# A minibinder against the LCCL domain-containing protein of Agaricomycetes incertae sedis

Target: MALPATFTTLDISGKFQQNKSLSDDMDEILSLQGVGWVIRKALKAANGSLTIKHTTDANGVEQLVIETSVGGGVAGGTEAVPLDWQERAKADGPMGPTIGKGRKIAIADVTEAYLKEGWVVDANQGGVFNIVMKSDTAKTGKSWTNEQIWGIQEIDGVKRFVRRIHFVGSKGEKINARVVFDYLGSA

Starting binder: DDEEEALLFFILLQLIIDALEKFIKNEEDPEEKELAKILLKIFKKARKKFLKKNPKAKDDFSKLLIYMT

A model of the two together, with the target as the first chain:
């Protein structure tokens, strides 16, 4: 489903669900990040939605508070993503120990070619969201990086929330992927 | 490992619950619908009990949904 005509990256608050037919398969990236084969198959079958609350915290730091909703009316977990470009170690999860950071940046400041493509200028007037996750090399001995840009693209004439991914594996594997979302309503 | 197995089991519970909800929504036979509703309540209760013992599984699934799907 399309974004409202007034939707911009000034406020990306909303409810979203992956459109699997418009999205690339994440299987190889997940595998290189250490997610086991059976989990990857189960995840491909799973349906979930994201609720994003794009807010400013008490210290004036912009953040994305993201809650998952899984089928059967059960709230999933919640993740806060401060947009201050500060590295934060994350607890051991399905991809092992990782380090993450996030920011808003102008499209012009995106340097990776695949991550720079396709952003609608007017809709992304608030900038785009640069979300980076990497293996915690000191704890894992791995060196993969998963760099993402989140924003608005026009896909087959329809404005959609999109993430573009540039992944670099520990052995230098380079994988680009696109995940496209349907808009489900306001947050 | 035990955490990976817990994550998988949680995802499978979600898939079963989703399938039952879809079946209930589309099923016209009232007897079949009633049986599915009973099963749905059982699996929702099992999920609740499972998550009390395995709270990390929900957080792990959320990280996959937020960053990887």
């Amino acid at each position: 489903m399309a974004l409202p005509a007034t939707f911009t990256t000034l406020d990306i608050s909303g409810k979203f669900q992956q459109n699997k037919s418009l999205s690339d398969d994440m299987d190889e990236i997940l595998s290189l990040q250490g997610v086991g084969w059976v989990i990857r198959k189960a995840l491909k079958a799973a349906n979930g939605s994201l609720t994003i609350k794009h807010t400013t915290d008490a210290n004036g730091v912009e953040q994305l508070v993201i809650e998952t909703s899984v089928g059967g009316g059960v709230a999933g977990g919640t993740e806060a993503v401060p947009l201050d470009w500060q590295e934060r170690a994350k607890a051991d999860g399905p991809m092992g120990p990782t380090i993450g950071k996030g920011r808003k940046i102008a499209i012009a400041d995106v340097t990776e070619a695949y991550l720079k493509e396709g952003w609608v200028v007017d809709a992304n007037q608030g900038g785009v969201f640069n979300i980076v996750m990497k293996s915690d090399t000191a704890k894992t001995g791995k060196s993969w990086t998963n760099e993402q840009i989140w924003g608005i693209q026009e896909i087959d004439g329809v404005k959609r929330f999109v993430r573009r991914i540039h992944f670099v594996g520990s052995k230098g594997e380079k994988i680009n992927a696109r995940v496209v979302f349907d808009y489900l309503g306001s947050a | 490992d035990d955490e990976e197995e817990a994550l998988l089991f949680f995802i499978l519970l979600q898939l079963i619950i989703d399938a039952l909800e879809k079946f209930i929504k589309n099923e016209e036979d009232p007897e079949e619908k009633e049986l599915a509703k009973i099963l749905l309540k059982i699996f929702k209760k099992a999920r609740k009990k499972f998550l009390k013992k395995n709270p990390k599984a929900k957080d792990d699934f959320s990280k996959l949904l937020i960053y990887m799907t």

All structures and statements about binding here come from computation, not experiment.

## Helix 3 and the C-terminus

The first variant was L64P, at a binder leucine that rested against target L43 and P94. Predicted affinity was much lower than for the starting design, the initial parent. No reliable pose emerged, probably because proline both distorts a helix and removes leucine's hydrophobic reach.

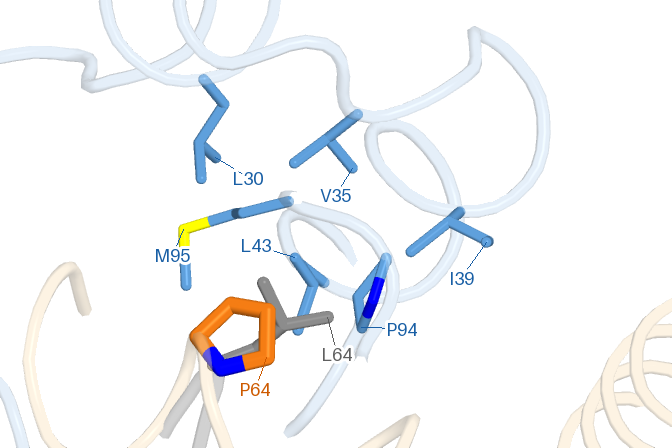
L64P near target L43 and P94, with the old side chain gray, the new one orange and target residues blue. Dashes in these pictures mark polar contacts in a single prediction; the text follows the consensus of the predictions, so the two can differ.

S62I replaced a serine that hydrogen-bonded to target T68 and the backbone of G77. Computed binding went down. Isoleucine still touched both residues but made neither bond, suggesting that hydrophobic contact could not stand in for the small hydroxyl.

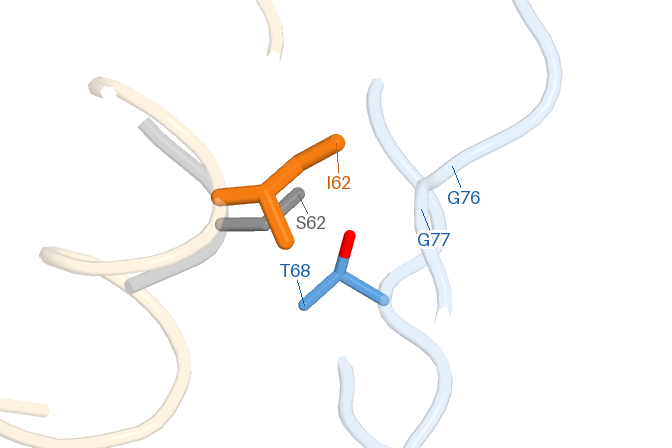
S62I beside target T68, G76 and G77.

L64R returned to the leucine facing target L43 and P94. By the model, this variant was far less likely to bind. Its placement was uncertain, and the likely problem was burying a charge among nonpolar side chains.

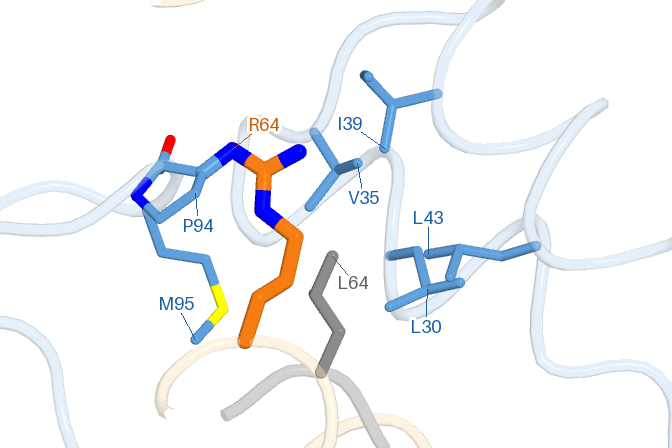
L64R among target L30, V35, L43 and P94.

D18T/L64F changed that leucine again, along with a helix 1 aspartate that grazed target N47, G71 and G72. Predicted affinity was about the same, and the parent was kept. Binder T18 made no consistent contact, while F64 added target L30, V35 and M95 to leucine's partners. The patch apparently had room for a larger hydrophobic residue.

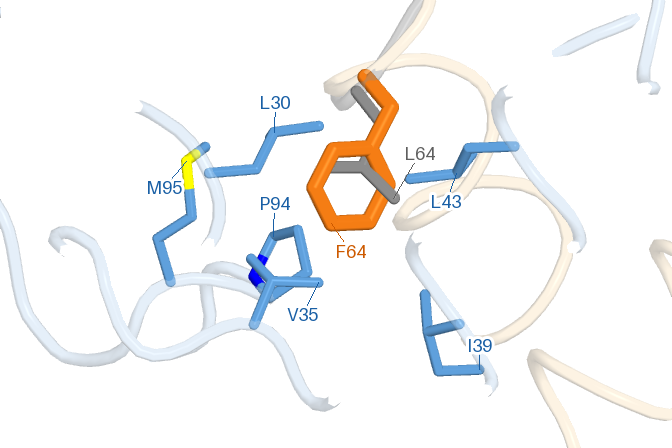
L64F with target L30, V35, L43, P94 and M95.

K58R exchanged a lysine lying against target G76. Computed binding went up, and this variant became the parent. Arginine kept that contact and hydrogen-bonded to the backbone of target A75. Its guanidinium group plausibly suited a glycine-rich stretch, where backbone carbonyls are the available partners.

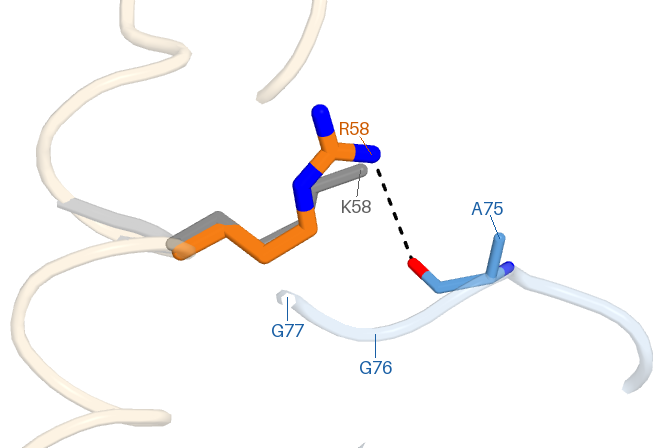
K58R alongside target A75, G76 and G77.

L64A/L65A shortened two leucines, the first touching target L43 and P94, the second target T68. Predicted affinity was much lower. The model could not place the binder with confidence. Alanine favors helices, so lost hydrophobic contact was the likelier cause, though neither position could be blamed alone.

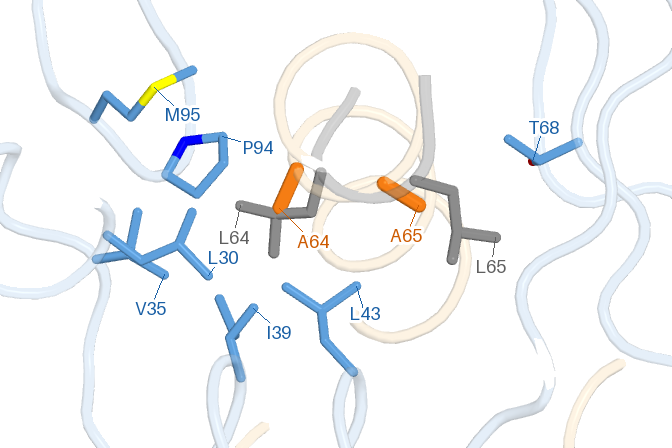
L64A/L65A facing target L43, T68 and P94.

M68F replaced a methionine nestled among target M26, I29, L30, Q33 and M95. The model rated the variant less likely to bind. The ring traded target M26 and I29 for M133 and N146, and binder T69 lost its backbone hydrogen bond to target R163. Rigid bulk may have displaced the end of the chain.

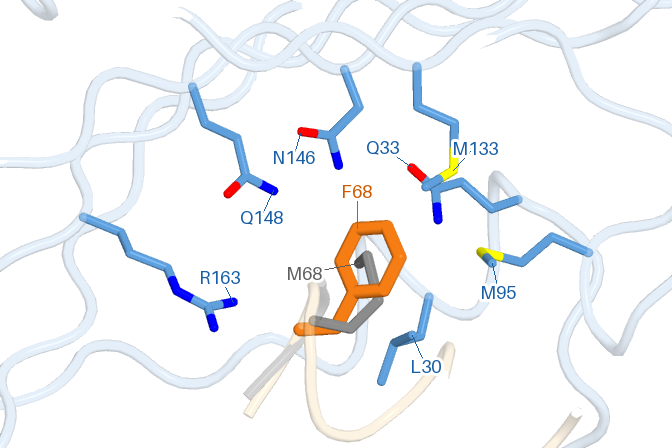
M68F among target L30, Q33, M95, M133 and N146.

Y67L/T69I altered the flanking residues. Binder Y67 hydrogen-bonded to target E79 and touched V81 and I131, while binder T69 met target L43. Computed binding went down. The leucine turned toward target L30, M95 and M133, and the isoleucine toward Q18, G48, L50 and F181. Losing the tyrosine's hydrogen bond may have outweighed these contacts, but the substitutions were not separated.

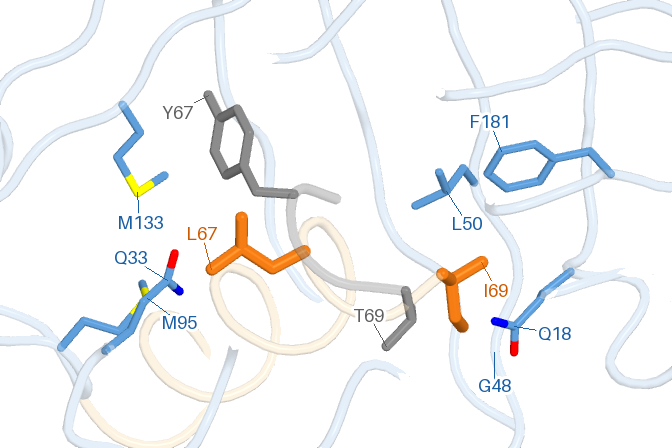
Y67L/T69I with target Q18, L50, M95, M133 and F181.

## Helices 1 and 3

L8N/I66T put polar residues at two hydrophobic sites: binder L8 touched target V38 and I39, and binder I66 touched target I66, T68 and E79. Predicted affinity was far lower. The asparagine lost target I39, the threonine lost target T68, and binder L15 left target A45 and A46. Either substitution could have weakened hydrophobic packing.

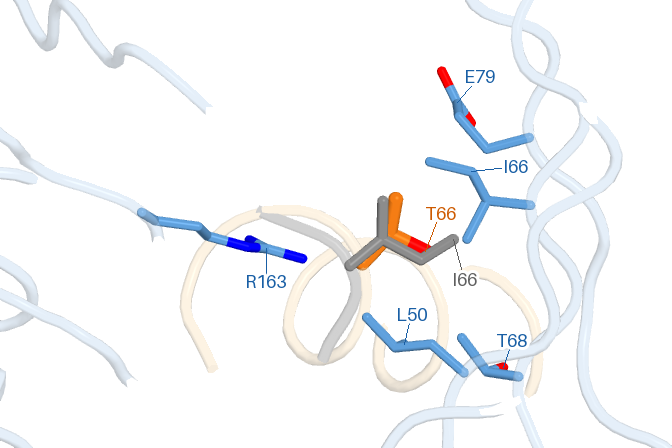
I66T against target I66, T68 and E79.

L15I/T69M changed a leucine over target A45 and A46, and the terminal threonine, which touched target L43 and bonded through its backbone to R163. The result was more likely to bind, by the model, and became the parent. Binder I15 additionally reached target A42, M69 kept threonine's partners, and I11 gained target I39 and L43. Helix 1 seemed to sit more snugly, although either substitution could have supplied the gain.

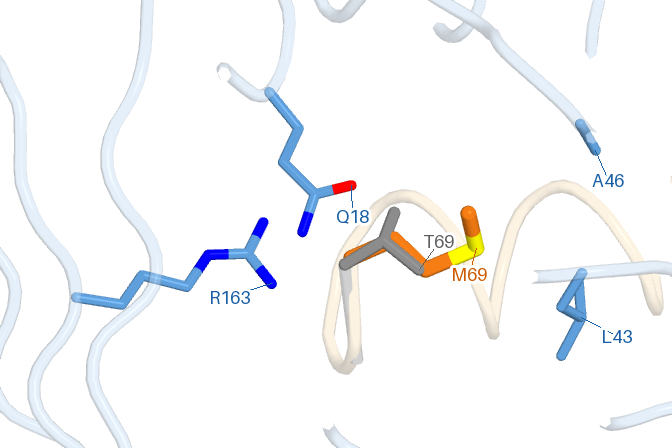
T69M near target L43, A46 and R163.

E4D/F61H shortened a glutamate beside target I39 and replaced a phenylalanine contacting target L43, A46 and V70. Computed binding went down sharply. Binder D4 still met I39, whereas H61 shifted to target S69 and G76. The more polar ring leaving its hydrophobic partners was a plausible, though unisolated, cause.

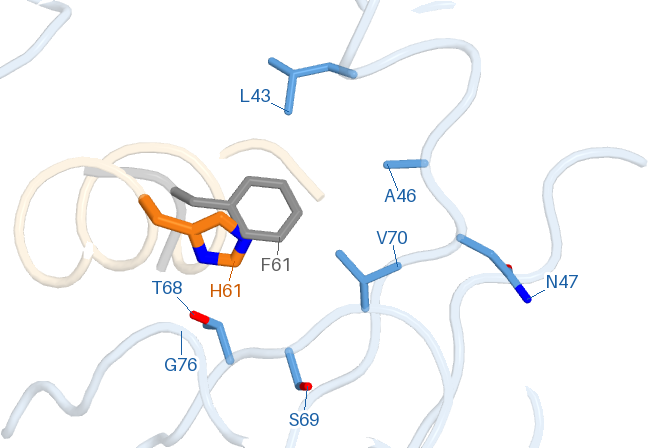
F61H with target L43, A46, S69, V70 and G76.

D59Y/M69W enlarged an aspartate that only brushed target G77, and the methionine next to target L43 and R163. Predicted affinity was lower. Binder Y59 found no steady partner. The tryptophan reached target Q18 and K20 but lost the backbone bond to R163, hinting that it was too bulky for the terminus to stay seated.

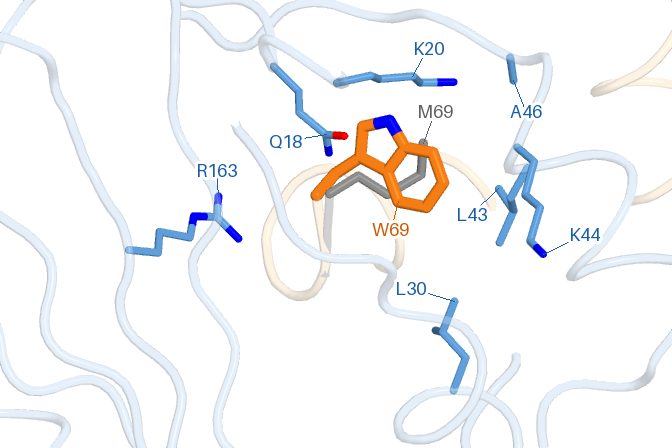
M69W near target Q18, K20, L43 and R163.

I11P/L51F replaced a helix 1 isoleucine lying on target I39, A42 and L43, and a helix 2 leucine at the fringe of target V74. This variant was much less likely to bind in the model. Binder P11 kept only A42, and E4 and L8 lost target I39, although F51 contacted target V70 and V74. Proline probably disrupted helix 1, but it was not tried alone.

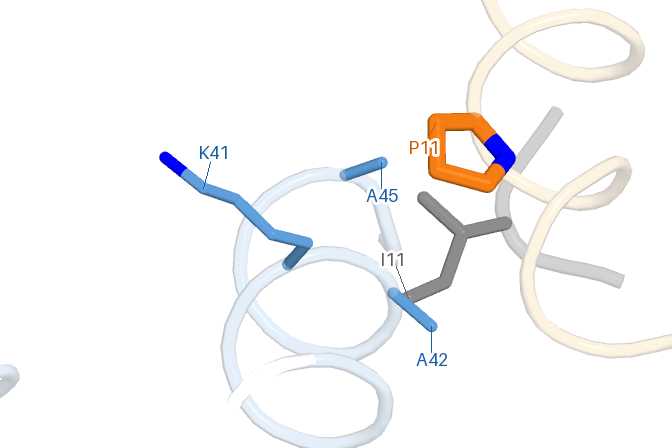
I11P near target K41, A42 and A45, with the old binder overlaid on the new pose.

## Hydrogen-bonding sites on helices 2 and 3

Y67Q removed the ring that hydrogen-bonded to target E79 and K90 and lay against V81, I131 and M133. Computed binding went down. Glutamine bonded to target Q33 and N146 instead and, like the earlier leucine, touched M95 and M133. Both replacements abandoned E79, suggesting that this site needed tyrosine's combination of ring and hydroxyl.

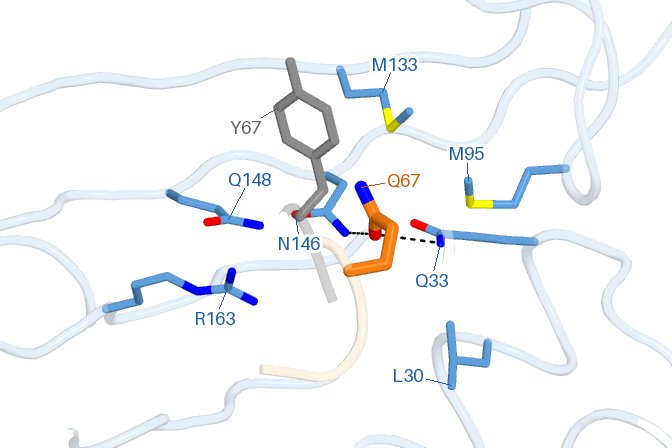
Y67Q with target Q33, M95, M133 and N146.

K56R changed a lysine that hydrogen-bonded to the backbone of target D92. Predicted affinity was essentially unchanged, so the parent stayed. Arginine kept the bond and added a salt bridge to D92, while binder Q14 lost its bond to the target V70 backbone. That loss, or competition from water, may have offset the ion pair.

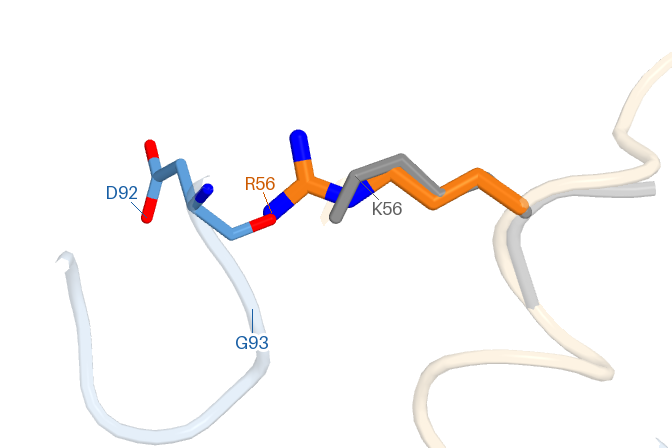
K56R beside target D92 and G93.

L7I/S62D altered a leucine touching target I39 and the serine bonded to target T68 and G77. Computed binding went down steeply. Binder I7 still met I39 and D62 kept its hydrogen bonds, although binder L8 and I11 lost I39. The contacts did not fully explain the drop; burying a carboxylate or adding a branched residue to helix 1 could have contributed.

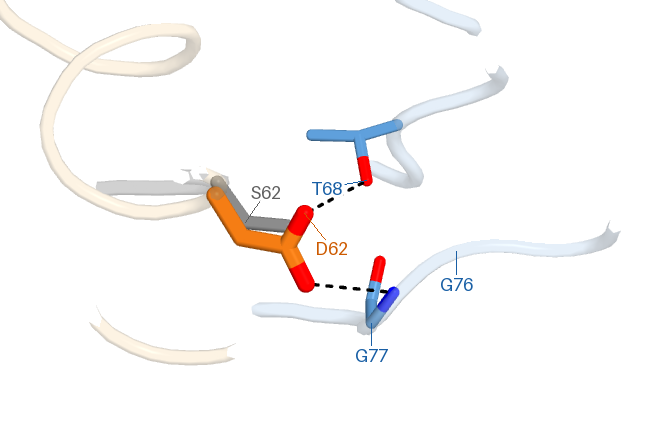
S62D beside target T68, G76 and G77.

R47L/M68A replaced an arginine bonded to the backbone of target V70 and G71, and the methionine among target M26, I29, L30, Q33 and M95. Predicted affinity was higher, making this the new parent. Binder L47 only skimmed target V74, but A68 formed backbone hydrogen bonds to target Q33 and N146. A small side chain may have let the main chain settle closer, consistent with phenylalanine's poorer result there.

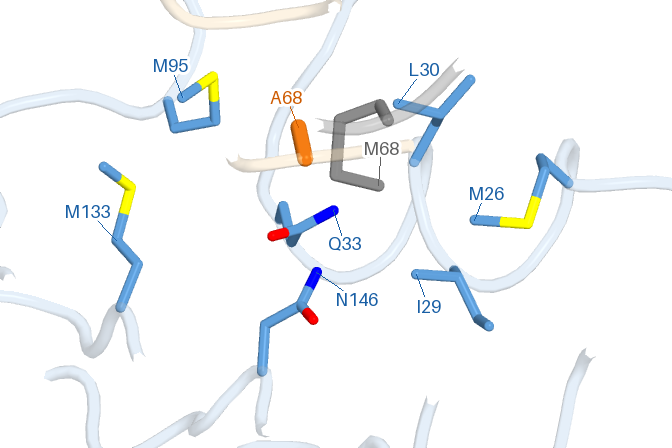
M68A among target M26, L30, Q33, M95 and N146.

L47R restored arginine in place of that leucine at the edge of target V74. By the model, the variant was about as likely to bind, and the parent was retained. The bonds to the target V70 and G71 backbone returned without evident benefit. Since position 47 made little difference, the preceding gain was attributable mainly to M68A.

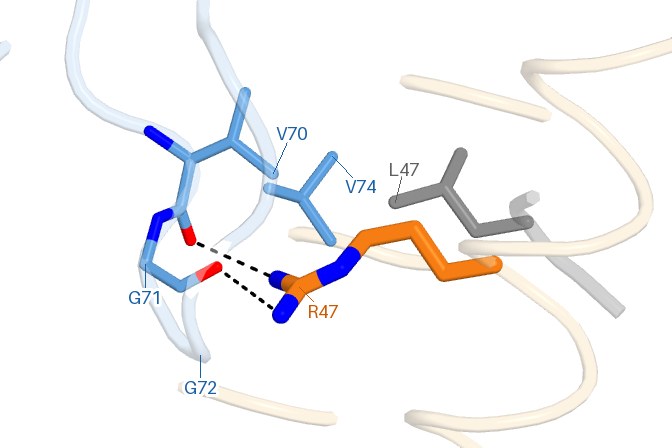
L47R alongside target V70, G71, G72 and V74.

## What the predictions favor

The best design carried L15I/R47L/K58R/M68A/M69 in place of the starting L15, R47, K58, M68 and T69. Its predicted affinity was far higher than at the start, and its modelled interface was confident.

Final binder: DDEEEALLFFILLQIIIDALEKFIKNEEDPEEKELAKILLKIFKKALKKFLKKNPKARDDFSKLLIYAM

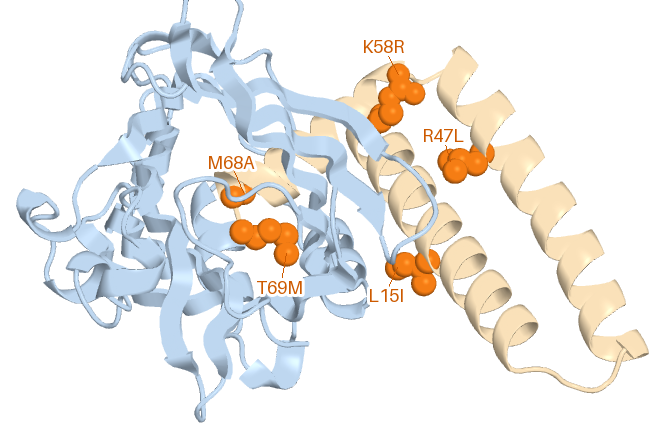
The final complex, with the target pale blue, the binder pale orange and side chains changed from the start as orange spheres.

The predictions favor two hydrophobic contact surfaces. On an unbroken helix 1, binder L7, L8, I11 and I15 cover the target stretch from V38 to A46. On helix 3, position 64 needs a sizable nonpolar residue, leucine or phenylalanine, against target V35, P94 and M95. Binder F61, L65 and I66 lie around target T68 and are best left hydrophobic, though each was changed only in a pair.

The favored polar contacts are specific: serine at binder 62 for target T68 and G77, tyrosine at 67 for target E79 and K90, and arginine at 58 along the target's glycine-rich stretch. Alanine at binder 68, followed by methionine, suits a terminus whose backbone bonds to target Q33, N146 and R163. Binder positions 47 and 56 appear more forgiving, and extra bonds there brought no computed gain.

The model argues against proline in the contacting helices, charge at binder 64 and possibly 62, smaller or polar residues on the hydrophobic surfaces, and bulky rings at 68 and probably 69.